# Mutating an antibody against the Pam3 gp18 plug domain

The target is a cyanophage baseplate Pam3 plug gp18 domain-containing protein from Vibrionaceae, possibly a single domain of it: MKVKFSFNTYYSETRVSVTLDSVGYDIELIWLDVEELWIASVYQNGRAVTEGRVVVVDMDLFGNIPNVGKLTFEGEKPNRNNIGVDCFLFYYEVSNV

The starting binder is an antibody Fv, with heavy and light variable domains: VH: EVQLVESGGGLIQPGGSLRLSCAASGFTFSSSDMSWVRQAPGKGLEWVSVIDSKGNIYYADSVKGRFTISRDNSKNTLYLQMSSLRAEDTAVYYCAREINMNIVYWGQGTMVTVSS VL: DIQMTQSPFTLSASVGDRVTITCRASQSIFSQLNWYQQKPGKAPKLLIYAANKLQSGVPSRFSGSESGTDFTLTISSLQPEDFATYYCQQNFMYPFTFGQGTKVEIK

Predicted complex (target, then binder):
Amino acid sequence: MKVKFSFNTYYSETRVSVTLDSVGYDIELIWLDVEELWIASVYQNGRAVTEGRVVVVDMDLFGNIPNVGKLTFEGEKPNRNNIGVDCFLFYYEVSNV
Amino acid sequence: EVQLVESGGGLIQPGGSLRLSCAASGFTFSSSDMSWVRQAPGKGLEWVSVIDSKGNIYYADSVKGRFTISRDNSKNTLYLQMSSLRAEDTAVYYCAREINMNIVYWGQGTMVTVSS
Amino acid sequence: DIQMTQSPFTLSASVGDRVTITCRASQSIFSQLNWYQQKPGKAPKLLIYAANKLQSGVPSRFSGSESGTDFTLTISSLQPEDFATYYCQQNFMYPFTFGQGTKVEIK
């Protein structure tokens, strides 16, 4: 399973609820106007899995969690207007192969 | 101009094997995600497999364990090794280029007929 | 796997008609839906990506919309070259899945 996420980035705060490998997550993106960057937070059952992470490409948001897939932004350097254009969030399942 | 040219289709008996090739030009092949999509005669489209530029591979359940997708970046060529072929594998097989998980460019297809 | 249910399977129309084709996903795919056009003996052509964005070179009479898991392709004024089969396809996750197709025929 490989998943590509779609966020409505018209809003400076946007959230999607998704099931990844039979586990439900909420993924939140917030644009910080002064800092000019996105931050990402991931929740499972209302509990933070990771919180307030600066969005940087090729960094695994699940990197400190054993035996889960990889959740990472890929593409061009993120800015206010390019999430879902040339910078994308992907989830890669844990492969048994 | 992006060009994708499939070859290697033909008539084969059930249980047989066949290798399809796709010659690619007009884009940087090594940085591109490449896929196979098939269409049985008079039927709809069915996605078969993808190999991305990083080497990750995904298959449709209907072909998993029987088909192997591969690429040779030095020859700008995509392959589909098909084995344990069945009558339901009879289709036109399209080579395709994906951009951001969108199937944007398609070849003209090669026909595979699996029949006794 | 995500099932894509397309309707109608066949549609008869005249040049100049407004044509609407619908597609329903079996789960949330957000806006990750593409529309393709296929003419007999030809490879498919991408028309719409991300539910409502026109691919380069596609005429503006084509449009897409979404509401929840329901997606619509609209041709505002059908032209002779638009008689073809249309497919929806989810690209939210691998494996990709297509709708069964809608054949648009001359009335």

Numbering is sequential along each chain. Antibody residues are always marked heavy or light, and all others belong to the target. Every structure and outcome here is computed rather than measured, with each effect coming from a comparison of predicted interfaces.

The site centres on the target's first six residues, where Lys2 to Phe5 form a strand. Other strands supply Val16, Val18, Glu74, Phe88, Phe90 and Tyr92. At the start, light Phe92 and light Tyr94 make backbone hydrogen bonds to the first strand, while the heavy chain meets Met1, Lys2, Lys4, Glu74, Phe88 and Phe90. Each design is built on, and compared with, the best so far: the current lead.

Design 1. Would heavy Lys54→Asp be worth keeping? Prediction: no, binding declines. In CDR-H2, heavy Lys54 forms a salt bridge with Glu74. Aspartate reverses the charge, which probably turns attraction into repulsion, although the mutant has no reliable pose to confirm this.

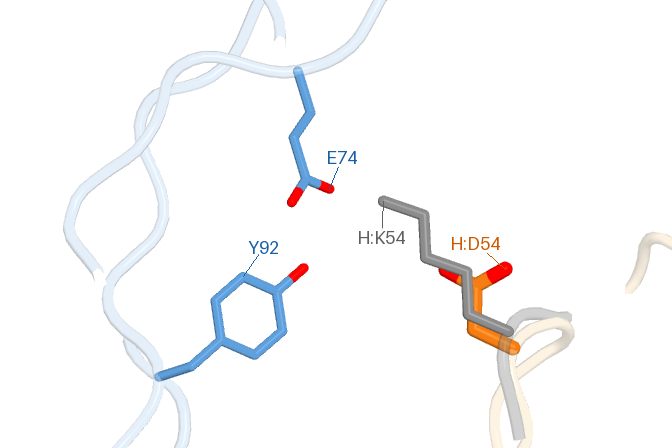
Heavy Lys54→Asp near Glu74 and Tyr92, with the old side chain in gray, the new one in orange and target residues in blue. Dashes in these pictures mark polar contacts in a single prediction; only those that persist from model to model count as bonds in the text.

Design 2. Before light Gln32→His goes on an order sheet, does it hurt binding? Prediction: yes, binding suffers. This CDR-L1 glutamine hydrogen-bonds to Lys4 and rests against Ser6. The histidine version cannot be placed with confidence, but a rigid ring may fit this spot less easily than a flexible side chain.

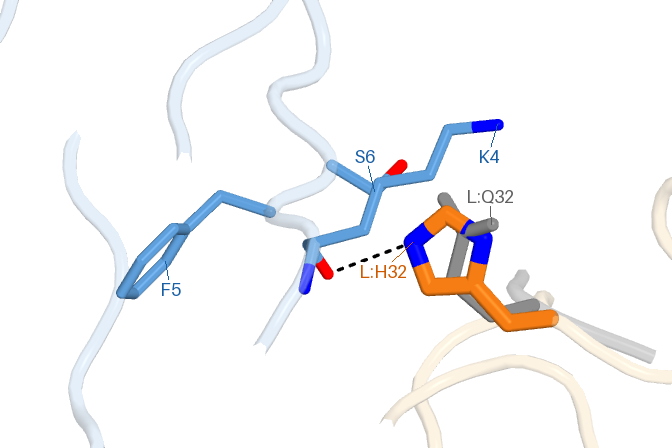
Light Gln32→His beside the target's Lys4, Phe5 and Ser6.

Design 3. Would light Gln32→Lys make the binder better? Prediction: probably not; it looks far worse. A neutral hydrogen-bond partner of Lys4 becomes another positive charge, and the modelled complex turns uncertain. Repulsion between the two lysines could explain why this costs more than histidine.

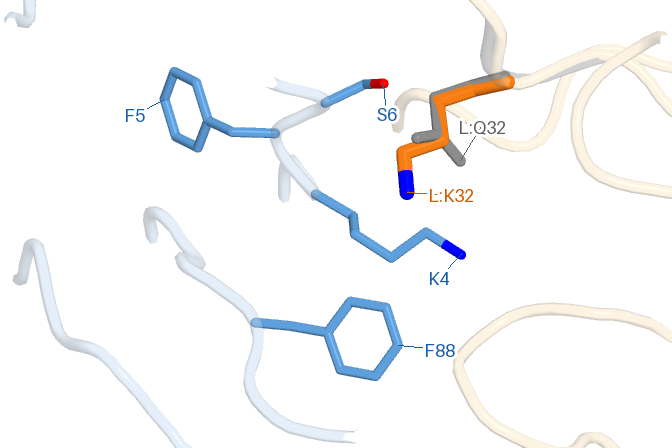
Light Gln32→Lys laid onto the earlier design's pose, with the target's Lys4, Phe5, Ser6 and Phe88.

Design 4. Does light Met93→Arg help or hurt? Prediction: it hurts badly. Light Met93, in CDR-L3, lies against Met1 and Val3, both nonpolar. No dependable arrangement emerges for arginine, whose charged tip is presumably a poor match for that greasy surface.

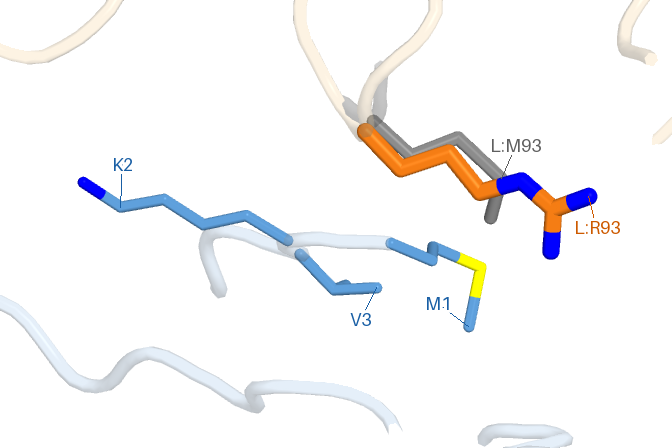
Light Met93→Arg with the target's Met1, Lys2 and Val3.

Design 5. Can we tell whether heavy Asn56→Ser damages the interface? Prediction: yes, binding likely suffers. This CDR-H2 asparagine only grazes the target's Tyr92, and where the smaller serine would sit is unclear. So faint a contact does not explain the loss. The starting design remains the current lead.

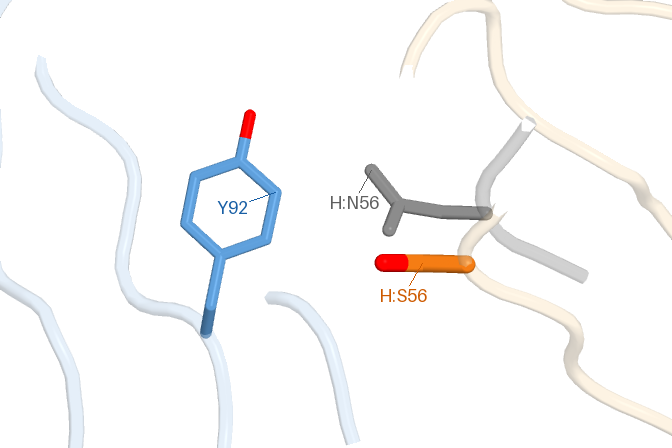
Heavy Asn56→Ser near the target's Tyr92.

Design 6. If light Phe30→Leu were adopted, would it be worth keeping? Prediction: yes, binding improves. In CDR-L1, the phenylalanine leans on Val16, whereas leucine reaches both Val16 and Val18. A branched hydrophobic side chain seems to nest against the two valines better than a flat ring. This design becomes the current lead.

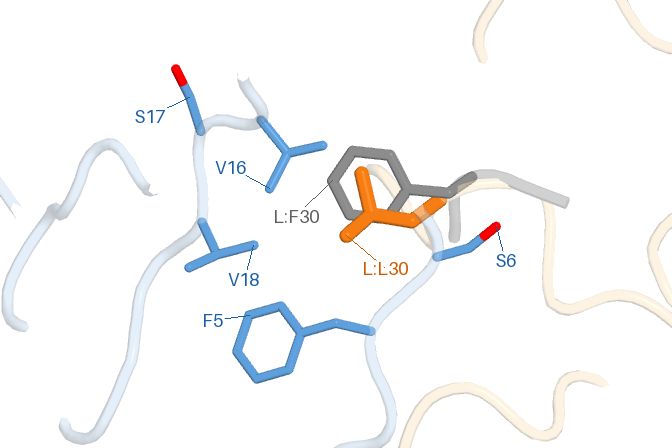
Light Phe30→Leu among the target's Phe5, Ser6, Val16, Ser17 and Val18.

Design 7. Before light Phe92→Leu is ordered, does it harm binding? Prediction: no, it is essentially neutral. Either residue at this CDR-L3 position touches Val3 and makes a backbone-to-backbone hydrogen bond with Lys4, which suggests the ring is dispensable. Elsewhere, heavy Asp52 gains a salt bridge with Lys2, and light Gln32 shifts its hydrogen bond to the backbone of Lys4. The mutation is not carried forward.

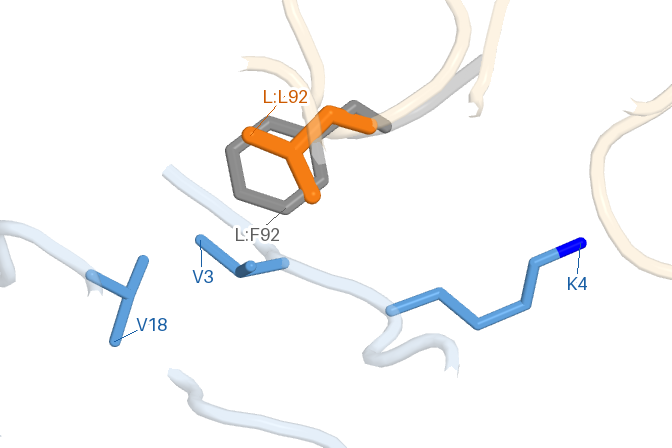
Light Phe92→Leu with the target's Val3, Lys4 and Val18.

Design 8. Would light Ser31→Asn make a better binder? Prediction: probably, yes. The CDR-L1 serine has no consistent contact with the target, while asparagine hydrogen-bonds to Ser6, likely because its amide reaches farther. Light Phe92 also picks up contact with Val18. The mutation joins light Leu30 in the current lead.

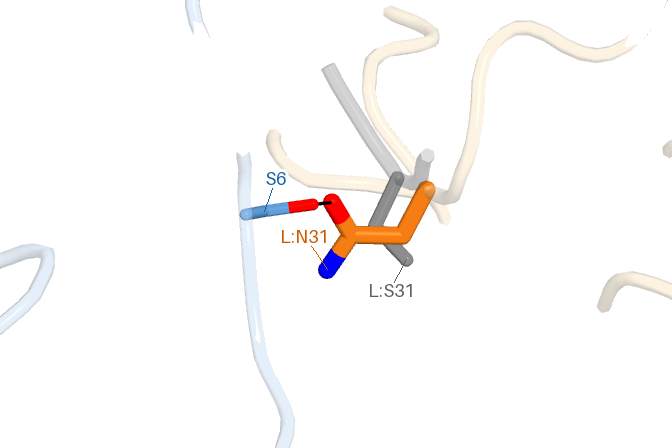
Light Ser31→Asn beside the target's Ser6.

Design 9. Does light Gln32→Leu help or hurt? Prediction: neither. In the current lead, the glutamine only brushes Lys4, Phe5 and Ser6. Leucine sits more snugly against all three, with no clear gain. Set beside histidine and lysine, tried on an earlier lead, this suggests that the position prefers an uncharged side chain without a ring. Glutamine stays.

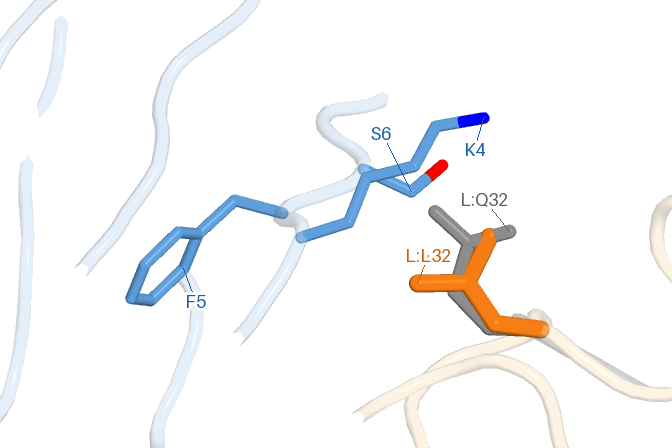
Light Gln32→Leu with the target's Lys4, Phe5 and Ser6.

Design 10. Does heavy Tyr58→Phe damage the interface? Prediction: no, binding likely holds at about the same level. The CDR-H2 tyrosine lies against Met1 and Lys2, and phenylalanine keeps both contacts while adding the target's Tyr92. The ring appears to do the work, with little owed to the hydroxyl. The current lead keeps its tyrosine.

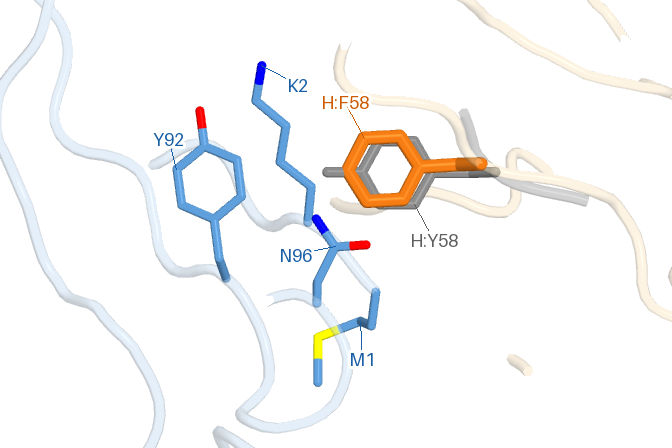
Heavy Tyr58→Phe with the target's Met1, Lys2, Tyr92 and Asn96.

Design 11. Would light Phe92→Trp be worth adopting? Prediction: no, binding declines sharply. Phenylalanine here contacts Val3 and Val18 while its backbone pairs with that of Lys4. The tryptophan version finds no convincing fit. Since the smaller leucine is tolerated, bulk is the likely problem: a double ring may push the paired backbones apart.

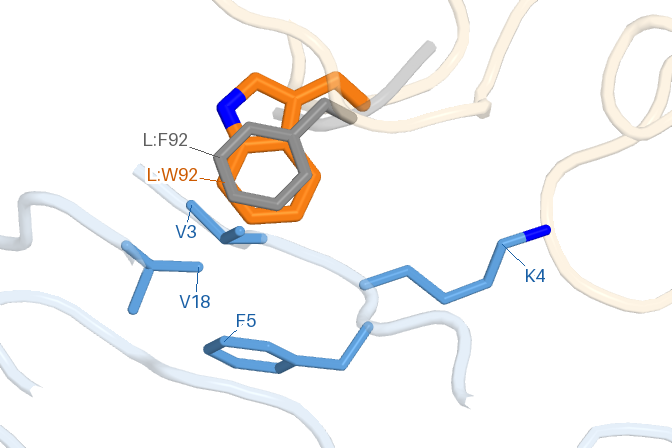
Light Phe92→Trp among the target's Val3, Lys4, Phe5 and Val18.

Design 12. Before heavy Asp52→Glu goes into an order, does it hurt binding? Prediction: no, it actually helps. Both acids form a salt bridge from CDR-H2 to Lys2, so the contacts alone do not explain the gain. Glutamate's extra methylene may let the charges meet with less strain. The current lead takes on this mutation too.

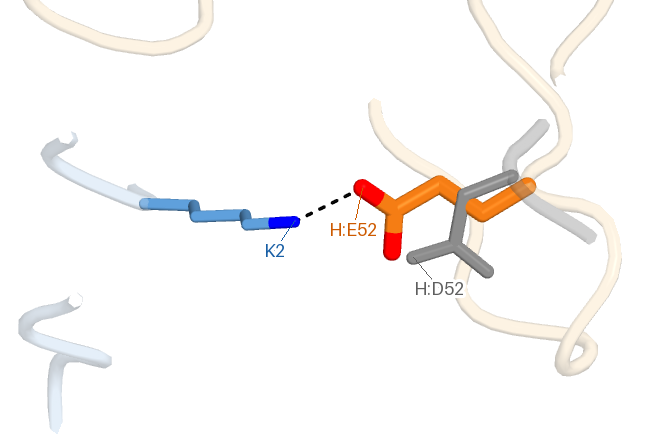
Heavy Asp52→Glu beside the target's Lys2.

Design 13. Would heavy Met101→Phe improve the binder? Prediction: probably not; it looks much worse. This CDR-H3 methionine tucks against Lys2, Lys4 and Phe90. With phenylalanine, the antibody's placement is uncertain. A slender, flexible side chain can plausibly follow the lysines' hydrocarbon stems where a broad ring cannot.

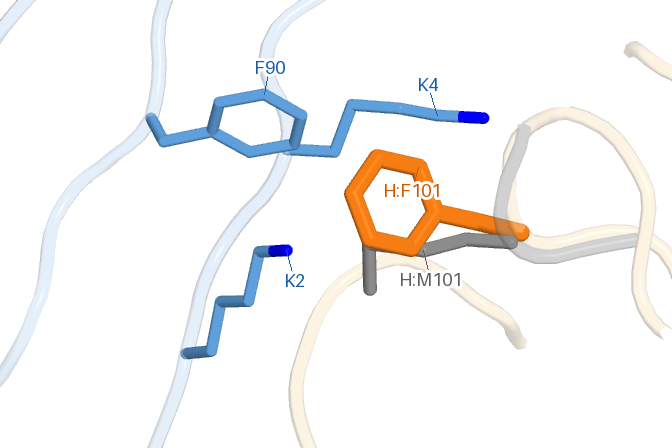
Heavy Met101→Phe overlaid on the earlier design's pose, with the target's Lys2, Lys4 and Phe90.

Design 14. Does light Tyr94→Arg help or hurt? Prediction: it hurts a great deal. The CDR-L3 tyrosine rests on Lys2, and their backbones share a hydrogen bond. Arginine yields no trustworthy pose. It could in principle keep the backbone bond, so the likelier trouble is losing the ring and putting a positive charge beside Lys2.

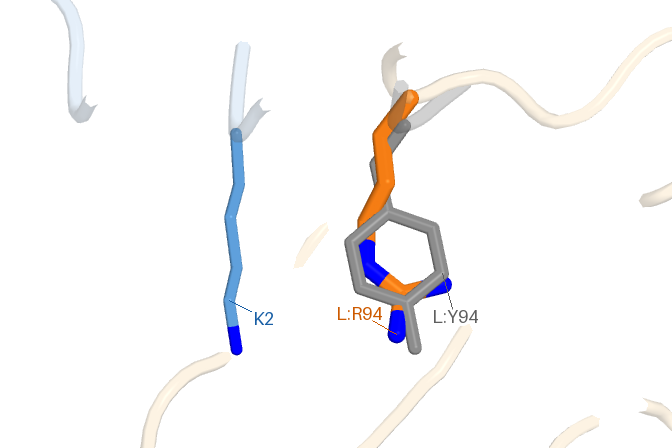
Light Tyr94→Arg laid onto the earlier design's pose, with the target's Lys2.

Design 15. Can we say whether light Met93→Tyr damages the interface? Prediction: yes, binding likely suffers severely. Methionine still sits against Met1 and Val3, whereas tyrosine's position cannot be pinned down. Both tyrosine and arginine are larger and end in polar groups, so this spot seems to favor a slim, nonpolar side chain.

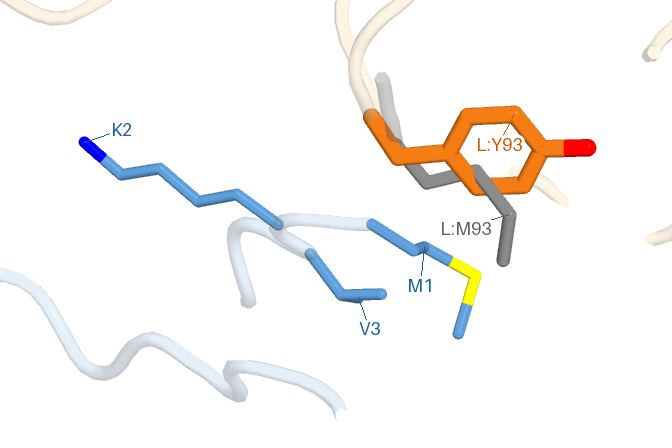
Light Met93→Tyr with the target's Met1, Lys2 and Val3.

Design 16. If light Leu30→Thr were adopted, would it earn its place? Prediction: no, binding falls steeply. In the current lead, leucine nestles against Phe5, Ser6, Val16 and Val18. Threonine merely skims Ser6 and Val18, and a regained hydrogen bond from light Gln32 to Lys4 does not compensate. Threonine is probably too short and polar to cover this patch.

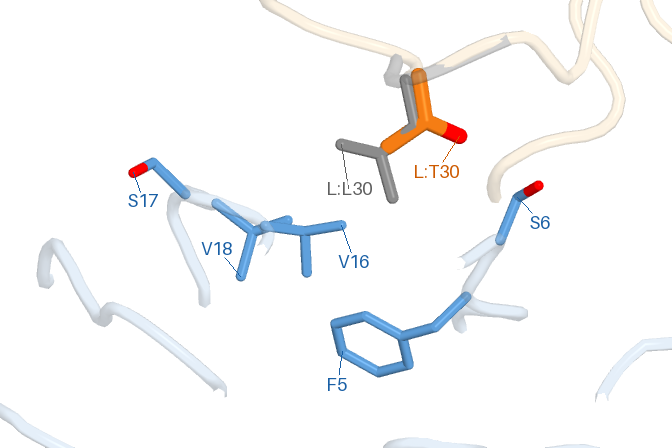
Light Leu30→Thr among the target's Phe5, Ser6, Val16, Ser17 and Val18.

The best overall is design 12, carrying light Phe30→Leu + light Ser31→Asn + heavy Asp52→Glu. Its interface is modelled with confidence, and it is predicted to bind far better than the starting antibody.

Its sequence is: VH: EVQLVESGGGLIQPGGSLRLSCAASGFTFSSSDMSWVRQAPGKGLEWVSVIESKGNIYYADSVKGRFTISRDNSKNTLYLQMSSLRAEDTAVYYCAREINMNIVYWGQGTMVTVSS VL: DIQMTQSPFTLSASVGDRVTITCRASQSILNQLNWYQQKPGKAPKLLIYAANKLQSGVPSRFSGSESGTDFTLTISSLQPEDFATYYCQQNFMYPFTFGQGTKVEIK

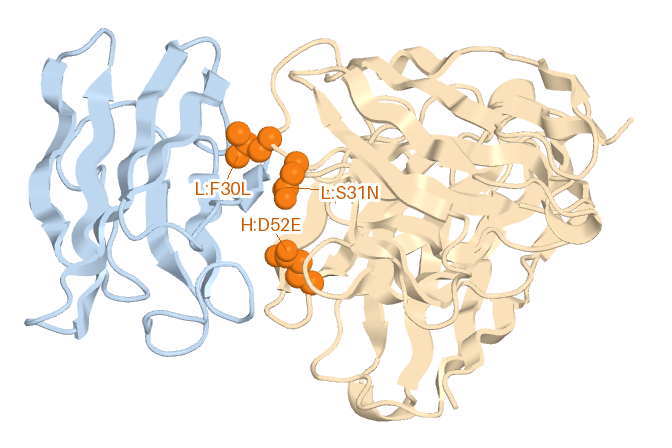
The whole final complex, with the target in pale blue, the antibody in pale orange and the mutated side chains as orange spheres.

## What this target wants from a binder

The predictions favor a close grip on the target's first strand, with light Phe92 and light Tyr94 bonded to the backbones of Lys4 and Lys2. Light position 92 accepts phenylalanine or leucine, but not tryptophan. Flexible methionines are preferred over the alternatives tried at light 93, against Met1 and Val3, and at heavy 101, against the lysines and Phe90. Heavy Asn100 also contacts Lys4 and Phe88, though its importance is untested.

Around that core, the favored residues are leucine at light 30 to cover Val16 and Val18, and asparagine at light 31 to reach Ser6. Glutamine or leucine serves at light 32, as does tyrosine or phenylalanine at heavy 58, while asparagine beats serine at heavy 56. Opposite charges are favored too, with heavy Glu52 facing Lys2 and heavy Lys54 facing Glu74.

The predictions argue against positive charges at light 32, 93 or 94, an acid at heavy 54, and a short polar residue at light 30. They also disfavor adding or enlarging rings where the antibody already fits closely against the first strand.